# Reading a minibinder interface on a CarD-like/TRCF domain

Target, a CarD-like/TRCF RNAP-interacting domain-containing protein from Candidatus Dojkabacteria: MLKKGLTVMYPIYGPGTVTDISLEEVGDKSLNYCHIEFKNTNLSVAVPMDKFADFGIRTLSSKAAVKDALKELDRQFRIKDSELEAIELEIDLKMKSGSLTDAAWVIAFLKSLSKKRAKEDKKLNSFQQDTLEKAENFLKLEVEMVLGKRAADKL

Starting design, a 90-residue minibinder: MIELREVEVEGKKYPFFLLKSKKGAYYILLAGPEGQVFQAKAKSVEEAKEKAKEIYKDVGVEPVKISEFKKAIPKKIFEEFKKLLEEEKQ

Backbone model:
């Protein structure tokens, strides 16, 4: 049940706090909106409540779920250049899902790609690097909230 | 002061409202394609533009026309945004 004060995870932006639930007039329709403020960013968003799942917005994971998601960080990938275009589409979907396991998967993949590129005296492109940083931040923030700062600092 | 501005992301132009309060703080208001409405505070016009670009880049991708942009913002949310004109804190 959504209410003022509840912490939610918003994909890409991370944890936010529900500050209001309001009935809003948009054109000829009335829709319920949830208002969310994000820590340390001076950013807020109002979201139609019937779109919550579509945006991947969820409550915090359990400790067990977080620990299971962290196992994905150890995953190793064998990367073929011919597969990169399809994988980039999959990464986009995973980043938008709001899933912690998906974020961890993206981190593991991009770290494997970075290692492969380094052996070829190359780097991740700017989009890949930006995506890695966003996924790492999303994961670190939820781990901190659920398992504590010490656990988050080990990442 | 409230102005309707545009930012360019990857060759496409996206609308947003820019507000300057009496205290000189800047705020932006913009709408995503699925009904979400974003608000952010900035210290300058340039920071405001950069935040608008970043949000549009993050949410994806199709700009809306100005007429549809205004309709996408709930009336009460826009009225609350306008109250920032009289803000006494920075």
């Amino acid at each position: 049940m959504l209410k003022k004060g509840l912490t939610v995870m918003y994909p890409i932006y991370g944890p936010g706090t529900v500050t209001d639930i309001s009935l809003e007039e948009v054109g000829d329709k009335s829709l319920n909106y949830c208002h969310i403020e994000f820590k340390n960013t001076n950013l807020s968003v109002a979201v139609p409540m019937d779109k919550f799942a579509d945006f991947g917005i969820r409550t915090l994971s359990s400790k067990a779920a977080v620990k299971d998601a962290l196992k994905e960080l150890d995953r190793q990938f064998r990367i073929k250049d011919s597969e990169l275009e399809a994988i980039e589409l999959e990464i986009d979907l995973k980043m938008k899902s709001g899933s912690l396991t998906d974020a961890a998967w993206v981190i593991a993949f991009l770290k494997s790609l970075s290692k492969k590129r380094a052996k070829e005296d190359k780097k991740l492109n700017s989009f890949q690097q930006d995506t890695l940083e966003k996924a790492e931040n999303f994961l670190k923030l939820e781990v901190e909230m659920v398992l504590g700062k010490r656990a988050a600092d080990k990442l | 002061m409230i102005e309707l501005r545009e930012v360019e992301v990857e060759g496409k132009k996206y609308p947003f409202f820019l507000l300057k309060s009496k205290k000189g703080a800047y705020y932006i208001l913009l709408a995503g394609p699925e009904g979400q409405v974003f608000q952010a505070k900035a210290k300058s016009v340039e920071e405001a533009k950069e935040k608008a670009k970043e949000i549009y880049k993050d949410v994806g991708v199709e700009p809306v026309k100005i007429s549809e942009f205004k309709k996408a913002i709930p009336k009460k949310i826009f009225e609350e945004f306008k109250k920032l004109l009289e803000e006494e804190k920075q």

The binder's fourth strand paired with target residues Asn42 to Ala46. On one side, its first helix met target Ile12, Tyr13 and Lys134; on the other, the start of its third helix lay against target Glu24 to Val26. All structures and outcomes here came from prediction rather than measurement, and real binding may differ.

Each mutant carried one binder replacement and was compared with the current lead, initially the starting design.

## The paired strand and the third helix

The p.Gly35Ala mutant added a methyl group to a strand residue whose backbone hydrogen-bonded to target Tyr33. The calculation showed no preference. Alanine kept the bond, and binder Gln36 gained contact with target Val47, so there seemed to be room for a small side chain.

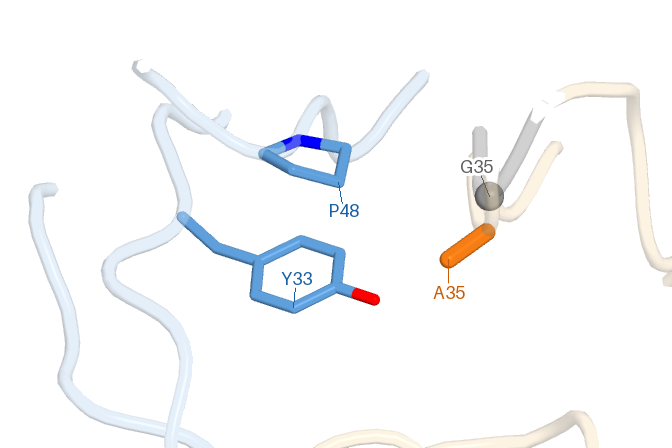
Close-up of p.Gly35Ala with target Tyr33 and Pro48, showing the old side chain in gray, the new one in orange and target residues in blue. Here and below, any dashes link polar atoms that lie close in one sampled model; the discussion ignores those that don't recur across predictions.

Next, p.Gln39Asn shortened a residue that paired backbone to backbone with target Ser44. Predicted affinity was essentially unchanged. The pairing survived, as might be expected of a bond that uses no side-chain atoms.

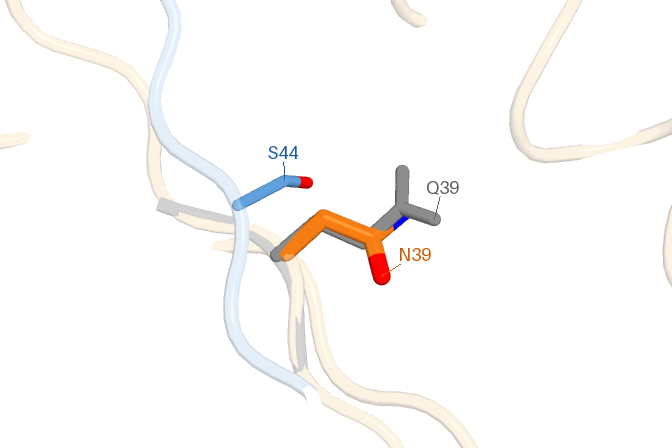
The p.Gln39Asn replacement beside target Ser44.

With p.Phe38Val, the strand gave up a ring that rested on target Tyr13 and Val45. This was computed to be neutral. Valine reached only Val45, binder Lys41 lost its contacts with target Asn42, and binder Asp58 lost its hydrogen bond to target Tyr13. The contacts did not explain why these losses were tolerated.

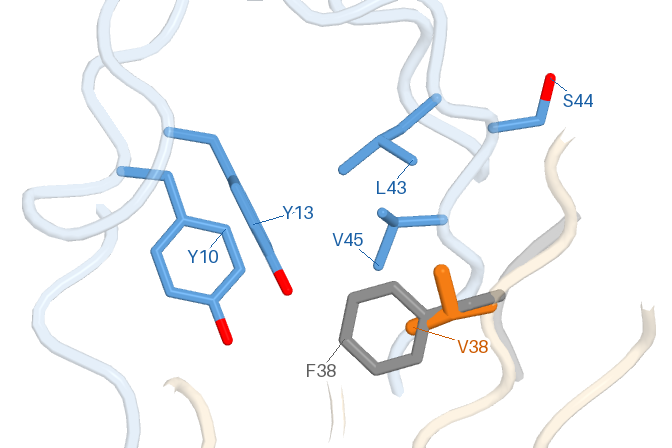
The p.Phe38Val replacement among target Tyr10, Tyr13, Leu43, Ser44 and Val45.

In the third helix, p.Ile77Asn replaced a residue that lay against target Glu24, Tyr33 and His35 and hydrogen-bonded to Glu24 through its backbone. The modelled interaction held steady. Asparagine only grazed the target, and the bond from binder Asp58 to target Tyr13 disappeared. A new backbone bond between binder Lys71 and target Gly27 may have compensated.

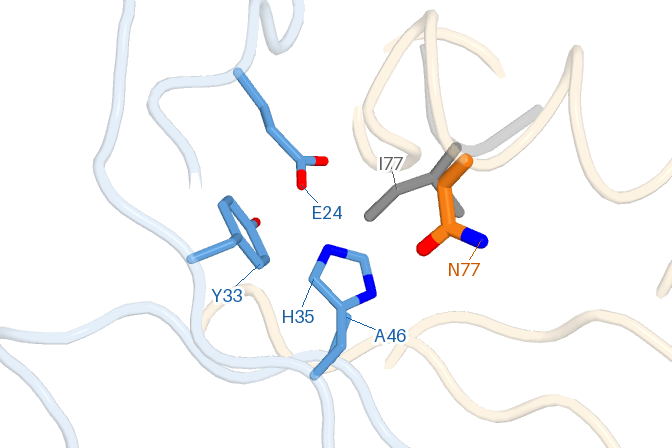
The p.Ile77Asn replacement with target Glu24, Tyr33, His35 and Ala46.

The p.Phe38Thr mutant put a small polar residue in place of the ring on target Tyr13 and Val45. It was neither favored nor disfavored by the calculation. Threonine made only glancing contacts, and binder Lys41 and Asp58 suffered the same losses as with valine, while binder Gln36 settled against target Tyr10, Val45 and Val47. The ring appeared dispensable in this background.

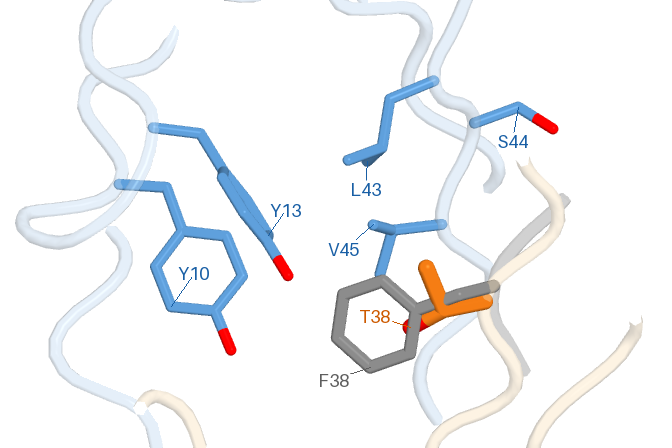
The p.Phe38Thr replacement among target Tyr10, Tyr13, Leu43, Ser44 and Val45.

Farther along, p.Ala40Gln lengthened a side chain that touched target Leu43. No real change in affinity was predicted. Glutamine kept that contact and hydrogen-bonded to the backbone of target Thr41. This perhaps offset the loss of bonds from binder Asp58 to target Tyr13 and Lys134, and from binder Ile77 to target Glu24. The starting design remained the current lead.

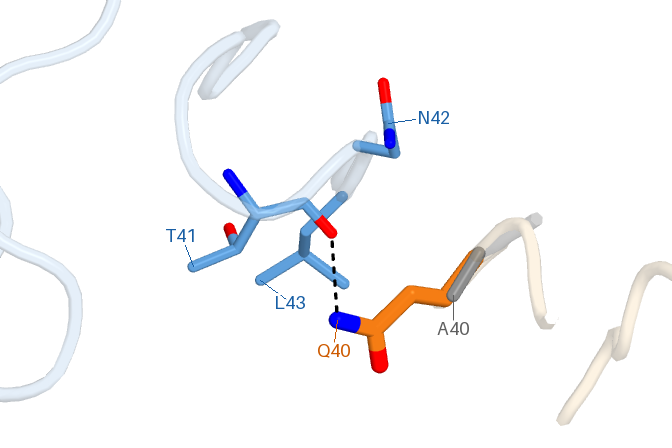
The p.Ala40Gln replacement near target Thr41, Asn42 and Leu43.

## The loop before the strand, and the Glu25 contact

The p.Pro33Leu mutant altered a loop residue with no consistent target contact. It was expected to enhance affinity and became the current lead. Leucine made no consistent contact either, so the interface offered no direct explanation. Removing proline's backbone constraint may have let the loop sit more comfortably.

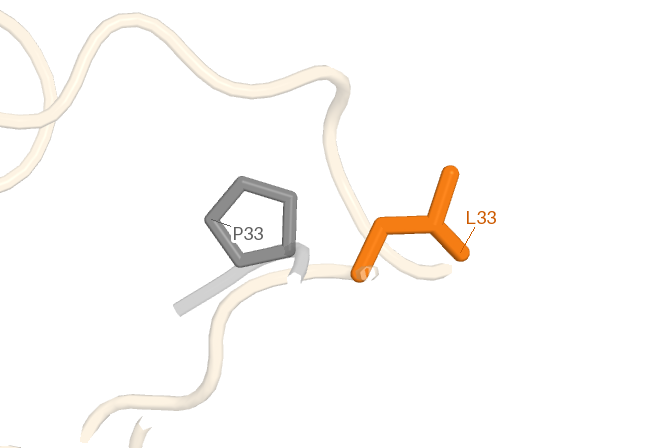
The p.Pro33Leu replacement, with no target residue near enough to be drawn.

Then p.Lys75Asn removed the charge from a third-helix residue that formed both a salt bridge and a backbone hydrogen bond with target Glu25. The computed interaction stayed about the same. The backbone bond persisted, while the salt bridge and the bond from binder Asp58 to target Tyr13 were lost. The charge pair probably contributed little.

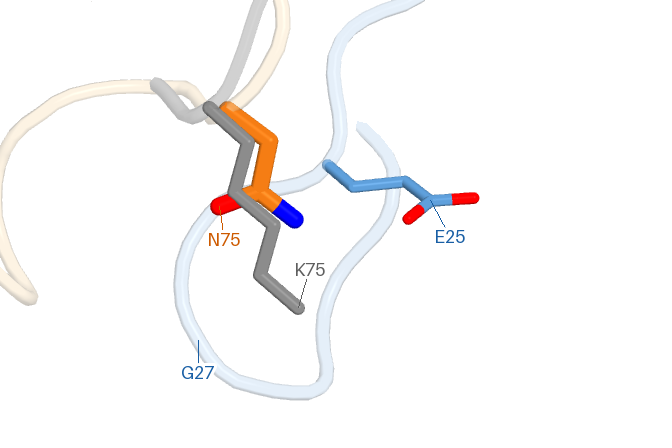
The p.Lys75Asn replacement with target Glu25 and Gly27.

Back in the loop, p.Glu34Asp shortened an acidic side chain that leaned on target Phe55; its initial salt bridge to target Lys51 was already absent in the current lead. The modelled interaction got stronger, and this replacement was carried forward with Leu33. Aspartate still leaned on Phe55, leaving the gain unexplained by its contacts, though a shorter, less flexible side chain might have suited the loop.

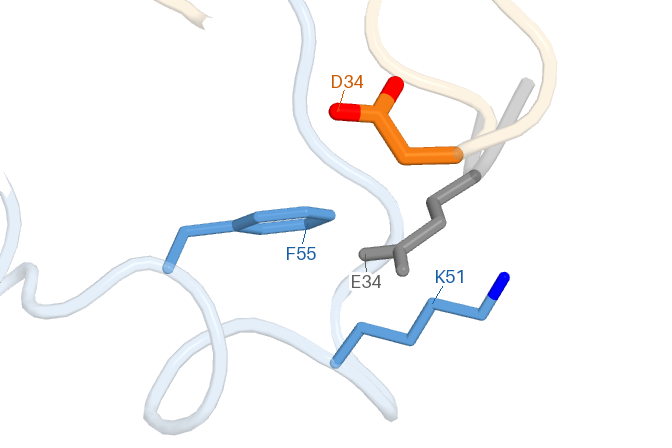
The p.Glu34Asp replacement near target Lys51 and Phe55.

## Along the strand and its loop

The p.Ala40Leu mutant enlarged a residue that now only brushed target Asn42 and Leu43. It was computed to be unfavorable. Leucine packed against Leu43, and binder Phe38 moved onto that residue too, leaving target Tyr10, which it touched in the current lead. Since glutamine had been tolerated earlier, size alone seemed an unlikely cause; a branched, nonpolar side chain may have fitted less well.

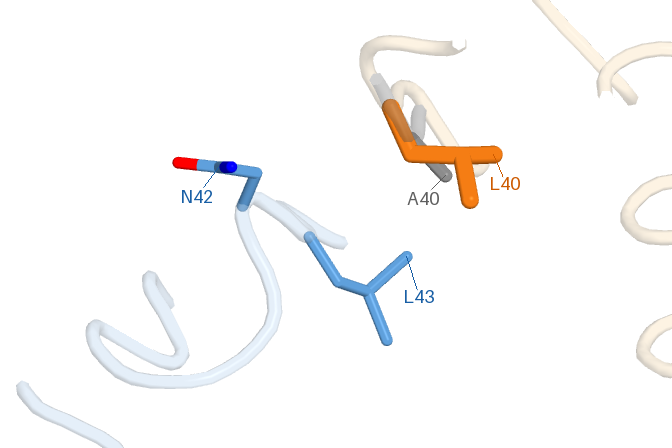
The p.Ala40Leu replacement beside target Asn42 and Leu43.

In p.Gln36Ser, a short side chain replaced one that hydrogen-bonded to target Tyr10 and rested on target Phe55. The change was expected to reduce affinity. Serine kept the Phe55 contact but not the bond. Binder Phe38 also left Tyr10, and binder Lys41 parted from target Asn42. Glutamine's reach probably helped to seat the strand.

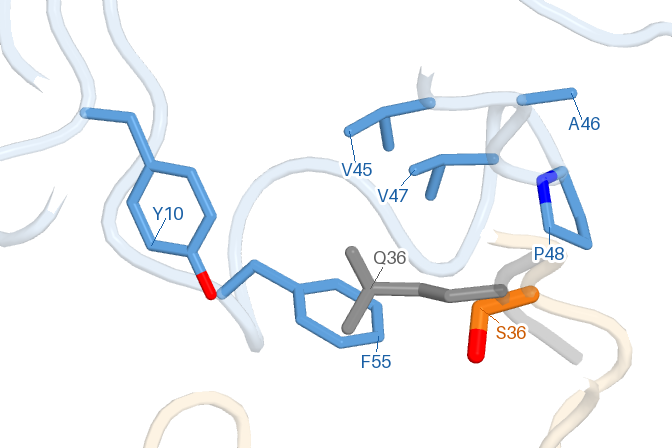
The p.Gln36Ser replacement with target Tyr10, Val45, Ala46, Val47, Pro48 and Phe55.

The p.Leu33Met mutant revisited the loop, where leucine just skimmed target Lys51. The calculation rated the two about equally. Methionine skimmed Lys51 too, and binder Gln36 gained contact with target Val45. This fitted the idea that losing proline mattered more than gaining leucine in particular.

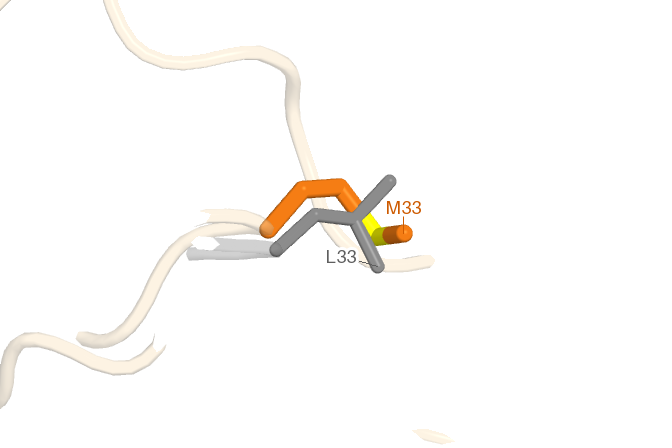
The p.Leu33Met replacement, with no target residue close enough to appear.

With p.Gln39Met, the residue paired with target Ser44 became nonpolar. Predicted affinity hardly moved. The backbone bond remained, as it had with asparagine, suggesting that side-chain identity mattered little here.

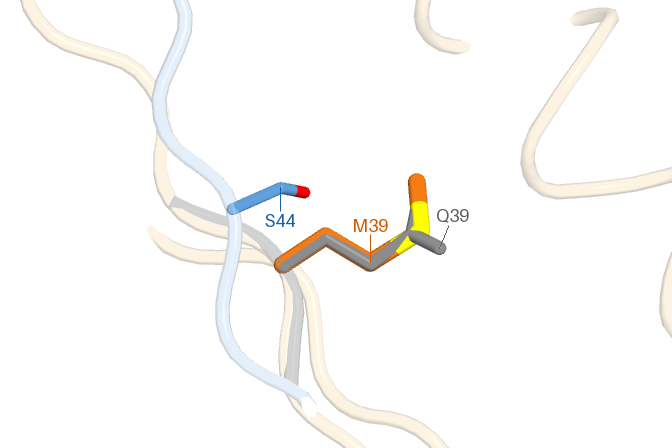
The p.Gln39Met replacement beside target Ser44.

Then p.Lys41Phe put a ring where lysine lay against target Asn42 and shared a backbone hydrogen bond with it. The effect was computed to be neutral. Phenylalanine kept both contacts, so the positive charge was apparently unnecessary.

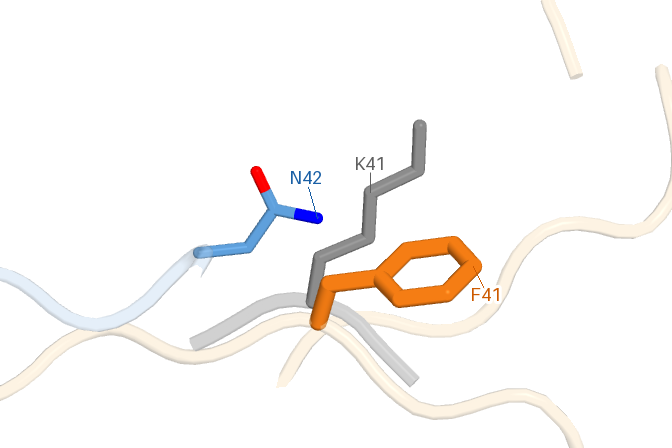
The p.Lys41Phe replacement beside target Asn42.

## The flanking helices and the strand backbone

The p.Lys76Ile mutant replaced a third-helix lysine that hydrogen-bonded to the backbone of target Leu23 and lay along target Glu24. The modelled interaction was no stronger or weaker. Isoleucine lost the Leu23 bond but kept the packing and bonded to Glu24 through its own backbone, plausibly an even trade. Binder Gln36 also gained contact with target Val47, and binder Phe38 with target Tyr13 and Leu43.

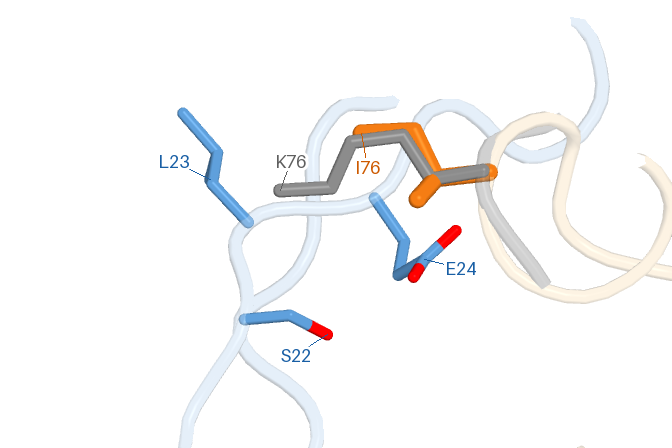
The p.Lys76Ile replacement with target Ser22, Leu23 and Glu24.

In the second helix, p.Lys71Glu reversed the charge of a residue that only lightly touched target Val26 and Gly27. The calculation was indifferent. Glutamate stayed just as peripheral, which probably explained why charge counted for little.

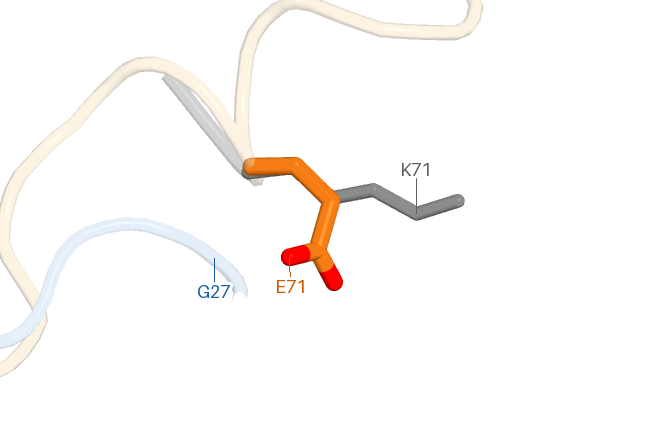
The p.Lys71Glu replacement near target Gly27.

The p.Ala40Pro mutant placed proline in the strand, where alanine brushed target Asn42 and Leu43. The modelled interaction got weaker. Proline packed on Leu43, but binder Lys41 lost its backbone bond and packing with target Asn42. Binder Phe38 shifted from target Tyr10 to Tyr13, and binder Lys76 gained a backbone bond to target Glu24. Proline, rigid and lacking an amide hydrogen, likely distorted the strand.

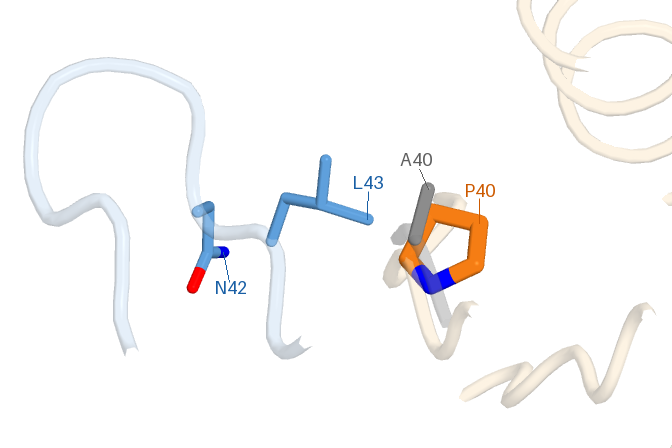
The p.Ala40Pro replacement beside target Asn42 and Leu43.

With p.Val37Thr, a hydroxyl replaced a methyl on the residue paired backbone to backbone with target Ala46. Expected affinity was similar. The pairing held, probably because threonine shares valine's strand-friendly branching. Binder Gln36 gained contact with target Val47, while binder Phe38 left target Tyr10 and binder Ile77 left target Glu24.

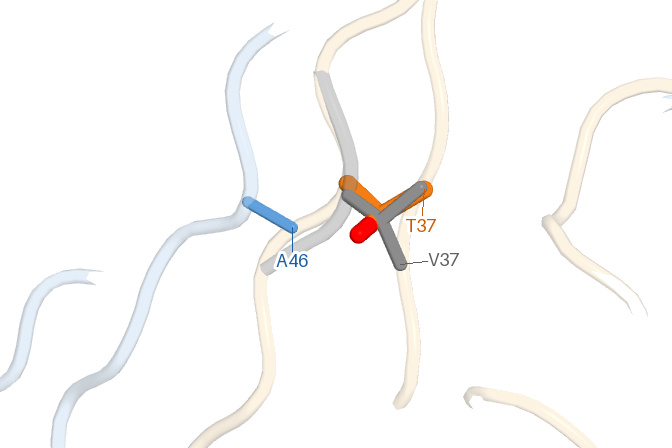
The p.Val37Thr replacement beside target Ala46.

## The interface as a whole

The best design was p.Pro33Leu/p.Glu34Asp, which was favored by the calculation over the start and had a confidently predicted interface.

Final sequence: MIELREVEVEGKKYPFFLLKSKKGAYYILLAGLDGQVFQAKAKSVEEAKEKAKEIYKDVGVEPVKISEFKKAIPKKIFEEFKKLLEEEKQ

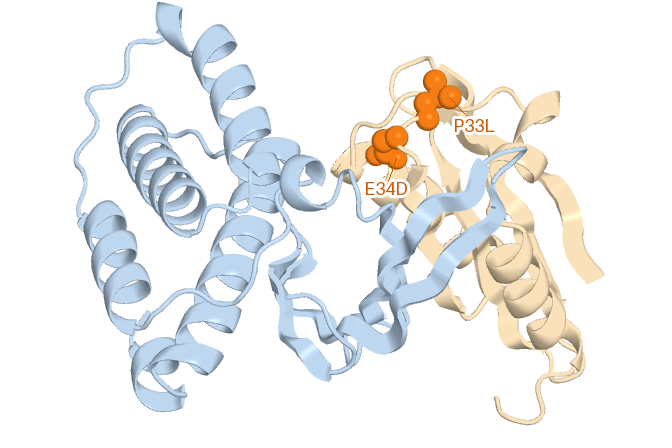
The final complex, with the target in pale blue, the binder in pale orange and the side chains that differ from the start as orange spheres.

The predictions favored a binder built on strand pairing, with binder residues 37, 39 and 41 bonding to the backbones of target Ala46, Ser44 and Asn42. Those positions accepted every side chain tried. The clearer preferences lay nearby: glutamine over serine at binder position 36, reaching target Tyr10 and Phe55; aspartate over glutamate at 34; and leucine or methionine over proline at 33. Alanine suited position 40, where glutamine was tolerated in the starting design but leucine and proline were later disfavored.

On one flank, binder Glu54 and Asp58 formed salt bridges with target Lys134, Asp58 also met target Ile12 and Tyr13, and binder Ile55 touched target Leu43. On the other, binder Pro74 rested on target Glu24, Val26 and Tyr33. None of these four binder residues was varied, so their importance remained untested, whereas binder positions 35, 38, 71 and 75 to 77 tolerated the replacements tried. Overall, the predictions favored preserving the strand pairing and the reach of binder Gln36, keeping proline out of binder positions 33 and 40, and avoiding extra hydrophobic bulk against target Leu43.